Mutating a minibinder against a DUF4476 domain-containing protein

The target is a DUF4476 domain-containing protein from Prevotellaceae.

Target sequence: MPYPYDIFCLNETDFSWLYNKVKKASFDSDKYSLLEVATLGCYYTCNQCARLMELFSFSDERLKALKLMSRHIVDPENAYSIYRVFTFDSDKDKAADMMQNARRR

Starting binder: MISSRALFRRMMKEIEKAKTEEEAERLRKIVKTEPGFSPVERMFLGVLVYEKLKELKEKKAKQ

Predicted starting complex, target first:
């Protein structure tokens, strides 16, 4: 039974490194680009995903970040953590659609 | 495991040494596609090459 085949999210040390890189980027377009390249290789918990989304200023940008990461979430049953980053129910509904679509495909 | 990987260390050096956008773009493609990188290695290298590309683009724009 191969040990290395386990899919796992970033540990706390590696997540903190990525979080700080994204936080330090001055523009949200740069934050998104960093997440795009990072997400090619790694997976997140819902809590980690929510923490990264909170670094973006506007709900539209938070939704774009979620769409990017949604297929790389290991614990989608905890999606409440993600929905909490939005104030308005319409944005929460869009986030839920993204989470549902990630499971289908 | 083989976390002191020569491939990973070599790629870090190549990213640091890159002097042109063309060189850095070539390295970015390798980071994206090379099956020898672990998921975490790919993340670290992806972020490093992104930052290198941004640095090189800013230098060109200032000239």

All structures and binding outcomes here are computer predictions, not measurements.

Problem: The starting binder is the first template, the design to beat. How does it respond to M43F and Y50F, both in helix 3?

Solution: The variant is superior by the score and becomes the template. F43 keeps methionine's contacts with target L10, W17, L18, A38 and C42 and adds F8 and G41, suggesting that a ring fills this hydrophobic pocket more fully. F50 loses tyrosine's hydrogen bond to target D30 but lies against D30, S33 and L34. Neither mutation can be credited alone.

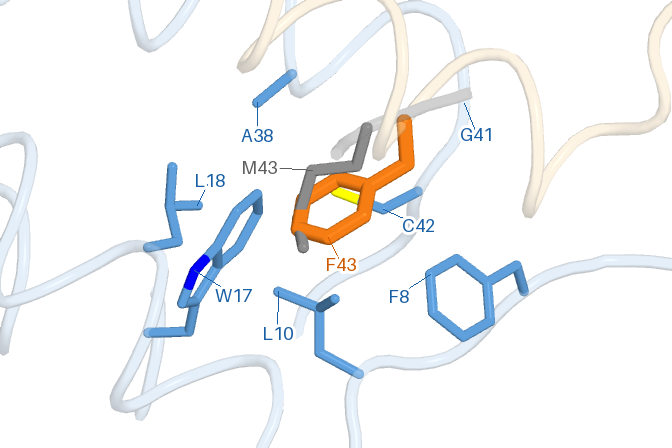
M43F beside target F8, L10, W17 and L18, with the old side chain gray, the new one orange and target residues blue. These views use one predicted model apiece and draw its polar contacts as dashes; the discussion ignores those that don't recur across predictions.

Problem: What follows from F43N and V47I in helix 3?

Solution: Much weaker binding is expected, and the template stays. The variant cannot be placed reliably on the target. Polar asparagine probably suits the pocket poorly, though isoleucine may also crowd valine's site among target W17, K21, L34 and A38.

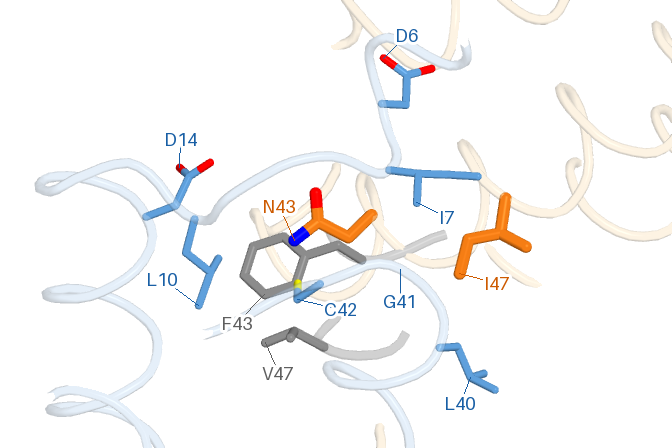
F43N and V47I with target L10, D14, L40 and C42.

Problem: F50L trades a ring for a branched aliphatic side chain. How does it fare?

Solution: It is far inferior by the score and is dropped. Phenylalanine rests against target D30, S33 and L34, whereas leucine yields no dependable complex. Hydrophobicity alone seems insufficient here.

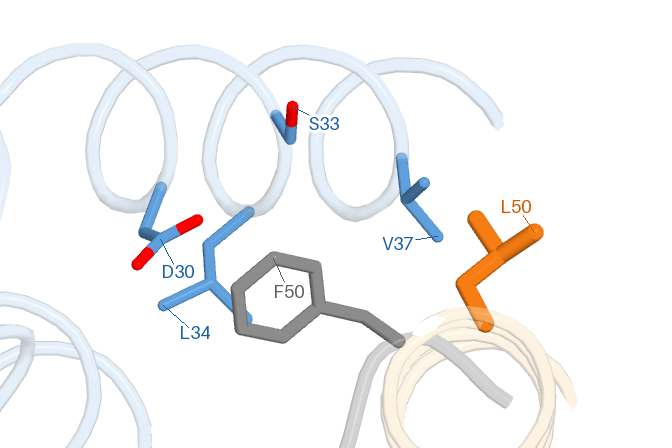
F50L with target D30, S33, L34 and V37.

Problem: This round enlarges two helix 3 residues through F44W and V47F. What is the result?

Solution: The variant is expected to be a weaker binder and is not kept. W44 meets target W17, as F44 does. F47 retains target W17 and L34 but loses K21 and A38, while binder F43 parts from target L18 and binder K54 stops resting against target D30. The added bulk may keep the helix from settling closely.

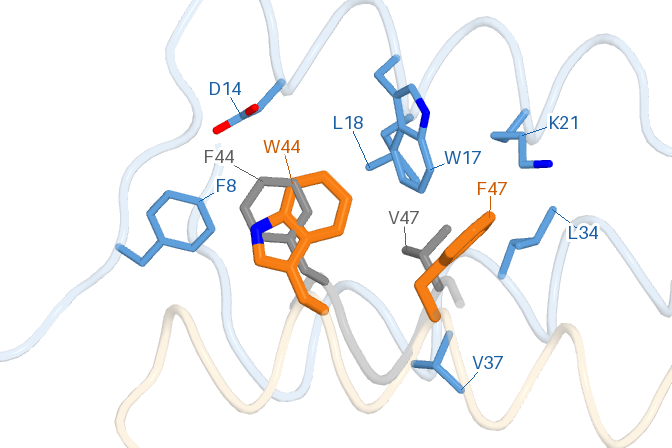
V47F and F44W with target W17, L18, K21 and L34.

Problem: What does F50A, which leaves a methyl side chain, do?

Solution: The template remains far superior by the score. No trustworthy bound arrangement emerges, possibly because alanine is too small to cover target S33 and L34 as the ring does.

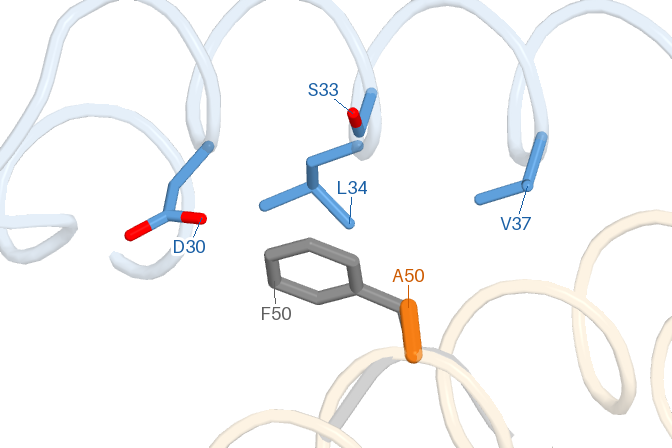
F50A, laid onto the template's pose, with target D30, S33, L34 and V37.

Problem: How does P39Y, at the start of helix 3, compare?

Solution: It is expected to bind far more weakly and is discarded. Proline only grazes target D6, F8 and G41, yet with tyrosine the binder's placement becomes uncertain. The ring may lack room, or proline may help start the helix.

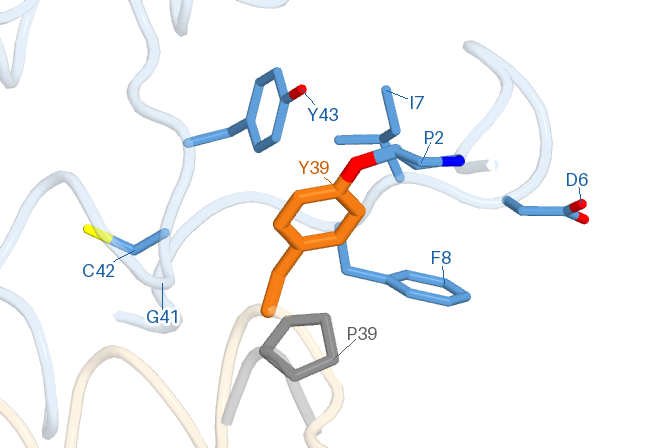
P39Y with target D6, F8 and G41.

Problem: K54M puts a neutral side chain farther along helix 3. What happens?

Solution: Stronger binding is expected, so K54M joins the template. Methionine gives up lysine's salt bridge with target D30 but still touches that residue, and binder R28 gains contact with target V37. An exposed salt bridge may be worth little, since water competes for both charges.

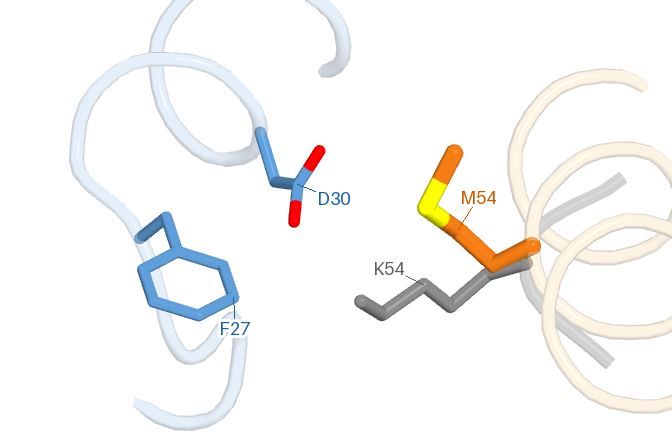
K54M with target F27 and D30.

Problem: What comes of exchanging one ring for another with F43H?

Solution: The variant is far inferior by the score and is set aside. Phenylalanine's fit in the pocket gives way to an unresolved binding mode. Histidine is smaller and more polar, and its nitrogens are probably costly to bury beside target L10 and A38.

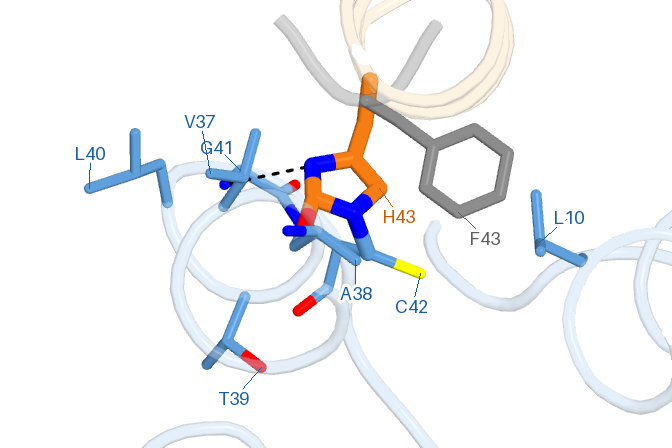
F43H with target L10, A38, G41 and C42.

Problem: How does K32W, in helix 2, affect the design?

Solution: A much weaker binder is expected, so lysine stays. Both side chains touch target L40. Binder F44, L48 and F50 gain target D14, W17 and V37, respectively, while binder R28, R42 and F50 lose target V37, L40 and D30. This suggests a shifted binder, but does not explain so large a drop.

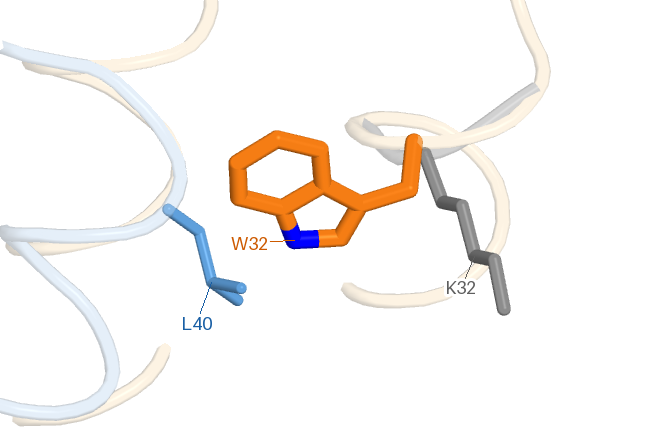
K32W beside target L40, with the old binder laid onto the new pose.

Problem: What is the effect of R42L in helix 3?

Solution: It is about level by the score, and the template is unchanged. Arginine leans on target L40, whereas leucine only brushes L40 and G41. Binder L48 gains target W17, perhaps offsetting the separation of binder R28 and K32 from target V37 and L40.

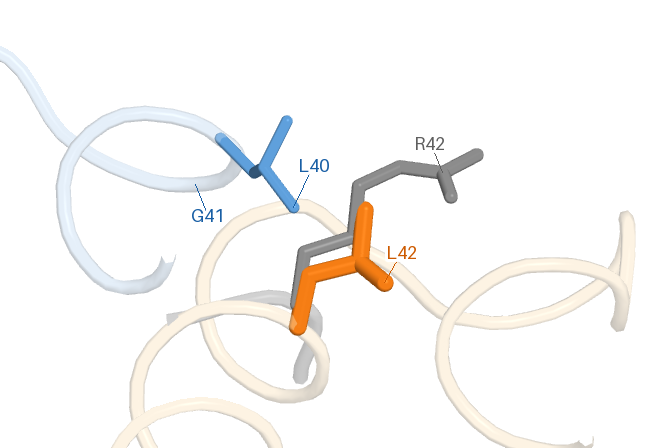
R42L with target L40 and G41.

Problem: F44E introduces an acidic side chain into helix 3. How does it compare?

Solution: By the score it is far inferior, and F44 stays. The ring's contact with target W17 disappears, and glutamate sits near the negative charge of target D14. Lost packing and repulsion probably both contribute.

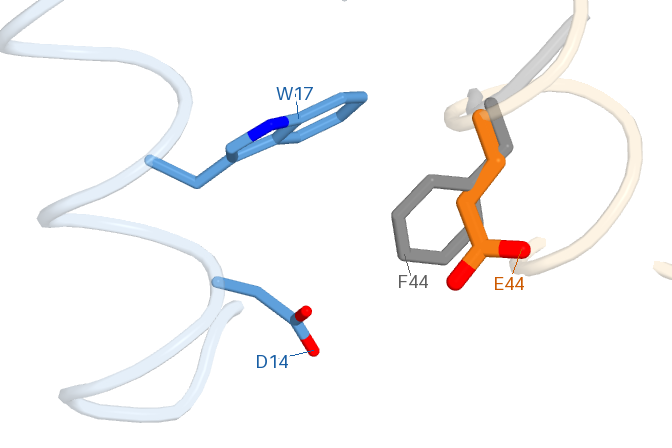
F44E with target D14 and W17.

Problem: This round pairs R28Q in helix 2 with S38A in the loop before helix 3. What follows?

Solution: The pair is superior by the score, and both mutations enter the template. Glutamine loses arginine's contact with target V37, and binder position 38 has no lasting target contact before or after. Binder F44 gains target F8, but the contacts offer no clear explanation, and neither mutation is tested alone.

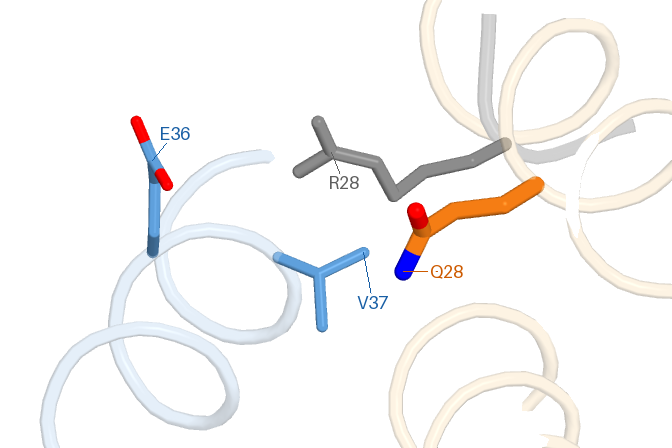
R28Q with target E36 and V37.

Problem: What happens when G46L adds a side chain within helix 3?

Solution: Binding is expected to weaken, so glycine stays. Glycine skims target V37, while leucine reaches target L40. Binder K32 and R42 lose L40, binder P39 replaces F44 against target F8, and binder F50 gains target V37. Leucine seems to win its contact at its neighbors' expense.

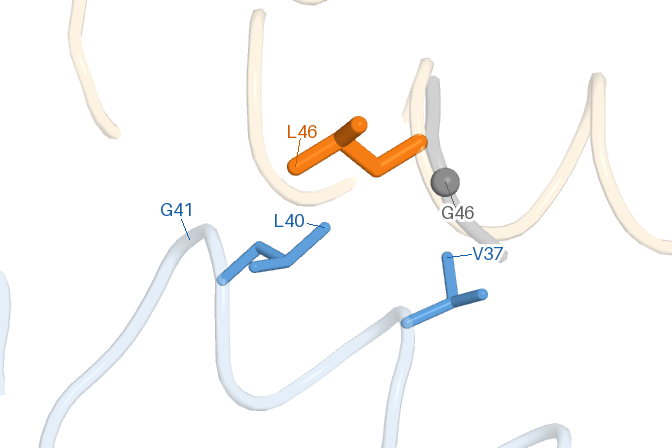
G46L with target V37, L40 and G41.

Problem: How do F43E and F50W fare together?

Solution: They are far inferior by the score and are dropped. No credible complex is predicted. Placing a charge in F43's hydrophobic pocket is a likely cause, although tryptophan might also fit poorly beside target S33 and L34.

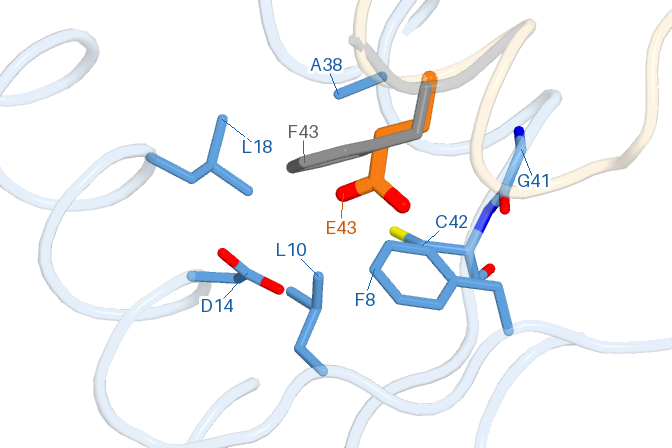
F43E, with the variant laid onto the template's pose, near target F8, L10, D14 and L18.

Problem: F50V substitutes a short, branched side chain. What is the outcome?

Solution: This variant is expected to be a stronger binder and becomes the template. Valine keeps target S33 and L34 and exchanges D30 for the nonpolar V37. Binder M54 gains target A25 and L34, though binder V47 loses L34. Since leucine and alanine both fare badly, albeit on an earlier template, the benefit probably reflects valine's particular shape more than smallness.

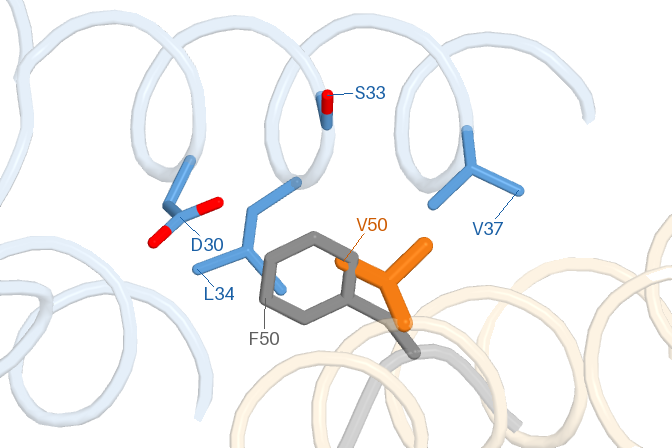
F50V with target D30, S33, L34 and V37.

Problem: What does the same exchange do at position 43, as F43V?

Solution: Here it is far inferior by the score, and F43 stays. Valine touches target A38, G41 and C42 but no longer reaches F8, L10, W17 or L18, apparently leaving much of the pocket empty. Binder R42 and V47 also lose target L40 and A38, respectively.

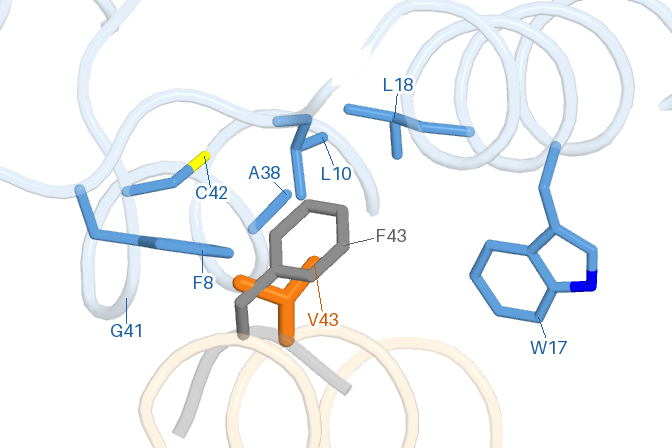
F43V with target F8, L10, W17, L18 and A38.

Problem: How does R5S in helix 1, combined with V50F, compare?

Solution: Weaker binding is expected, and neither mutation is kept. Binder position 5 has no stable target contact in either form. F50 trades target V37 for D30, and binder P39, L48 and M54 lose target G41, W17 and A25, respectively. Undoing F50V is the likelier cause.

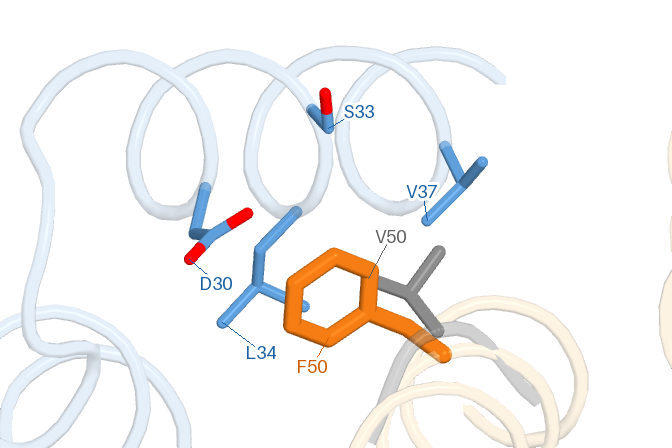
V50F with target D30, S33, L34 and V37.

Problem: What results from F43V together with E51Q, also in helix 3?

Solution: The template is far superior by the score and stands. V43 retains only target A38 and G41, and Q51 replaces glutamate's salt bridge to target K21 with a hydrogen bond. F43V causes a large drop by itself, so the effect of E51Q is unclear.

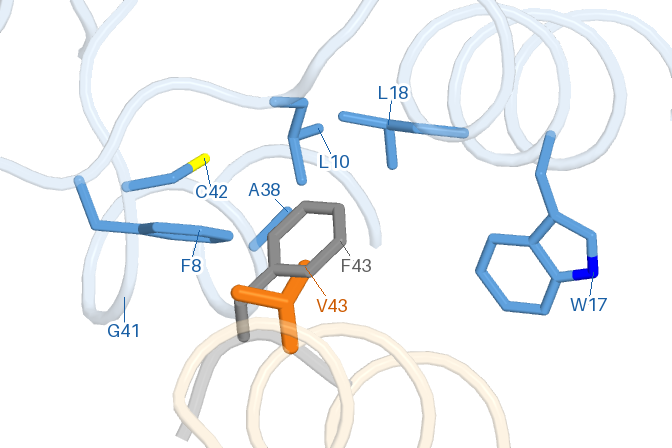
F43V with target L10, W17, A38, G41 and C42.

Problem: I2Y, in the binder's N-terminal loop, accompanies V50F. How does this round go?

Solution: The variant is inferior by the score and is not adopted. Neither I2 nor Y2 holds a target contact. F50 again leaves target V37, and binder P39, L48 and M54 lose the same partners as with R5S and V50F. The repetition points to position 50.

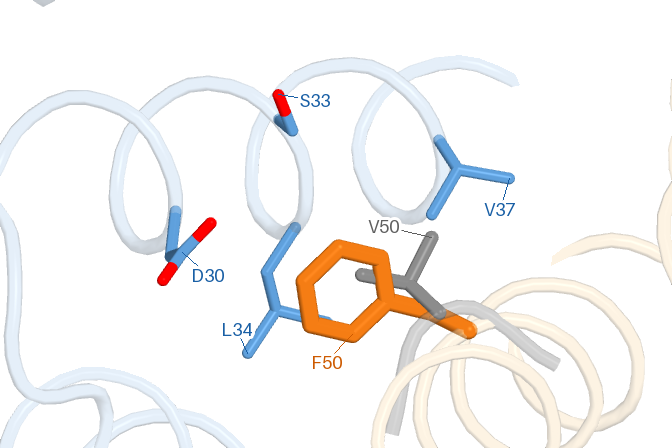
V50F beside target D30, S33, L34 and V37.

The best design overall carries R28Q, S38A, M43F, Y50V and K54M. It is far superior to the start by the score, and its interface is predicted with confidence.

Final binder: MISSRALFRRMMKEIEKAKTEEEAERLQKIVKTEPGFAPVERFFLGVLVVEKLMELKEKKAKQ

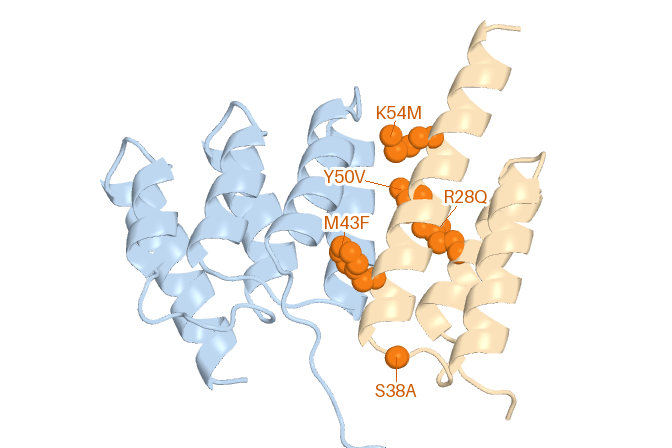
The final complex, with the target pale blue, the binder pale orange and side chains that differ from the start as orange spheres.

The predictions favor a binder that presents a closely fitted, mostly nonpolar helix 3. Its anchor is F43, in the pocket lined by target F8, L10, W17, L18, A38, G41 and C42. Around target W17, they favor the binder's aromatic F44 and compact V47. Binder position 50 does best with valine against target S33, L34 and V37, and position 54 with methionine against target A25, D30 and L34. At the edges, binder E51 pairs with target K21, and binder K32 and R42 meet target L40, though leucine is tolerated at 42.

In the binder, the predictions disfavor small, polar or charged residues at 43, an acid at 44 near target D14, and leucine or alanine at 50. They also disfavor the bulkier residues tried at 32, 39 and 46, and at 44 and 47 together.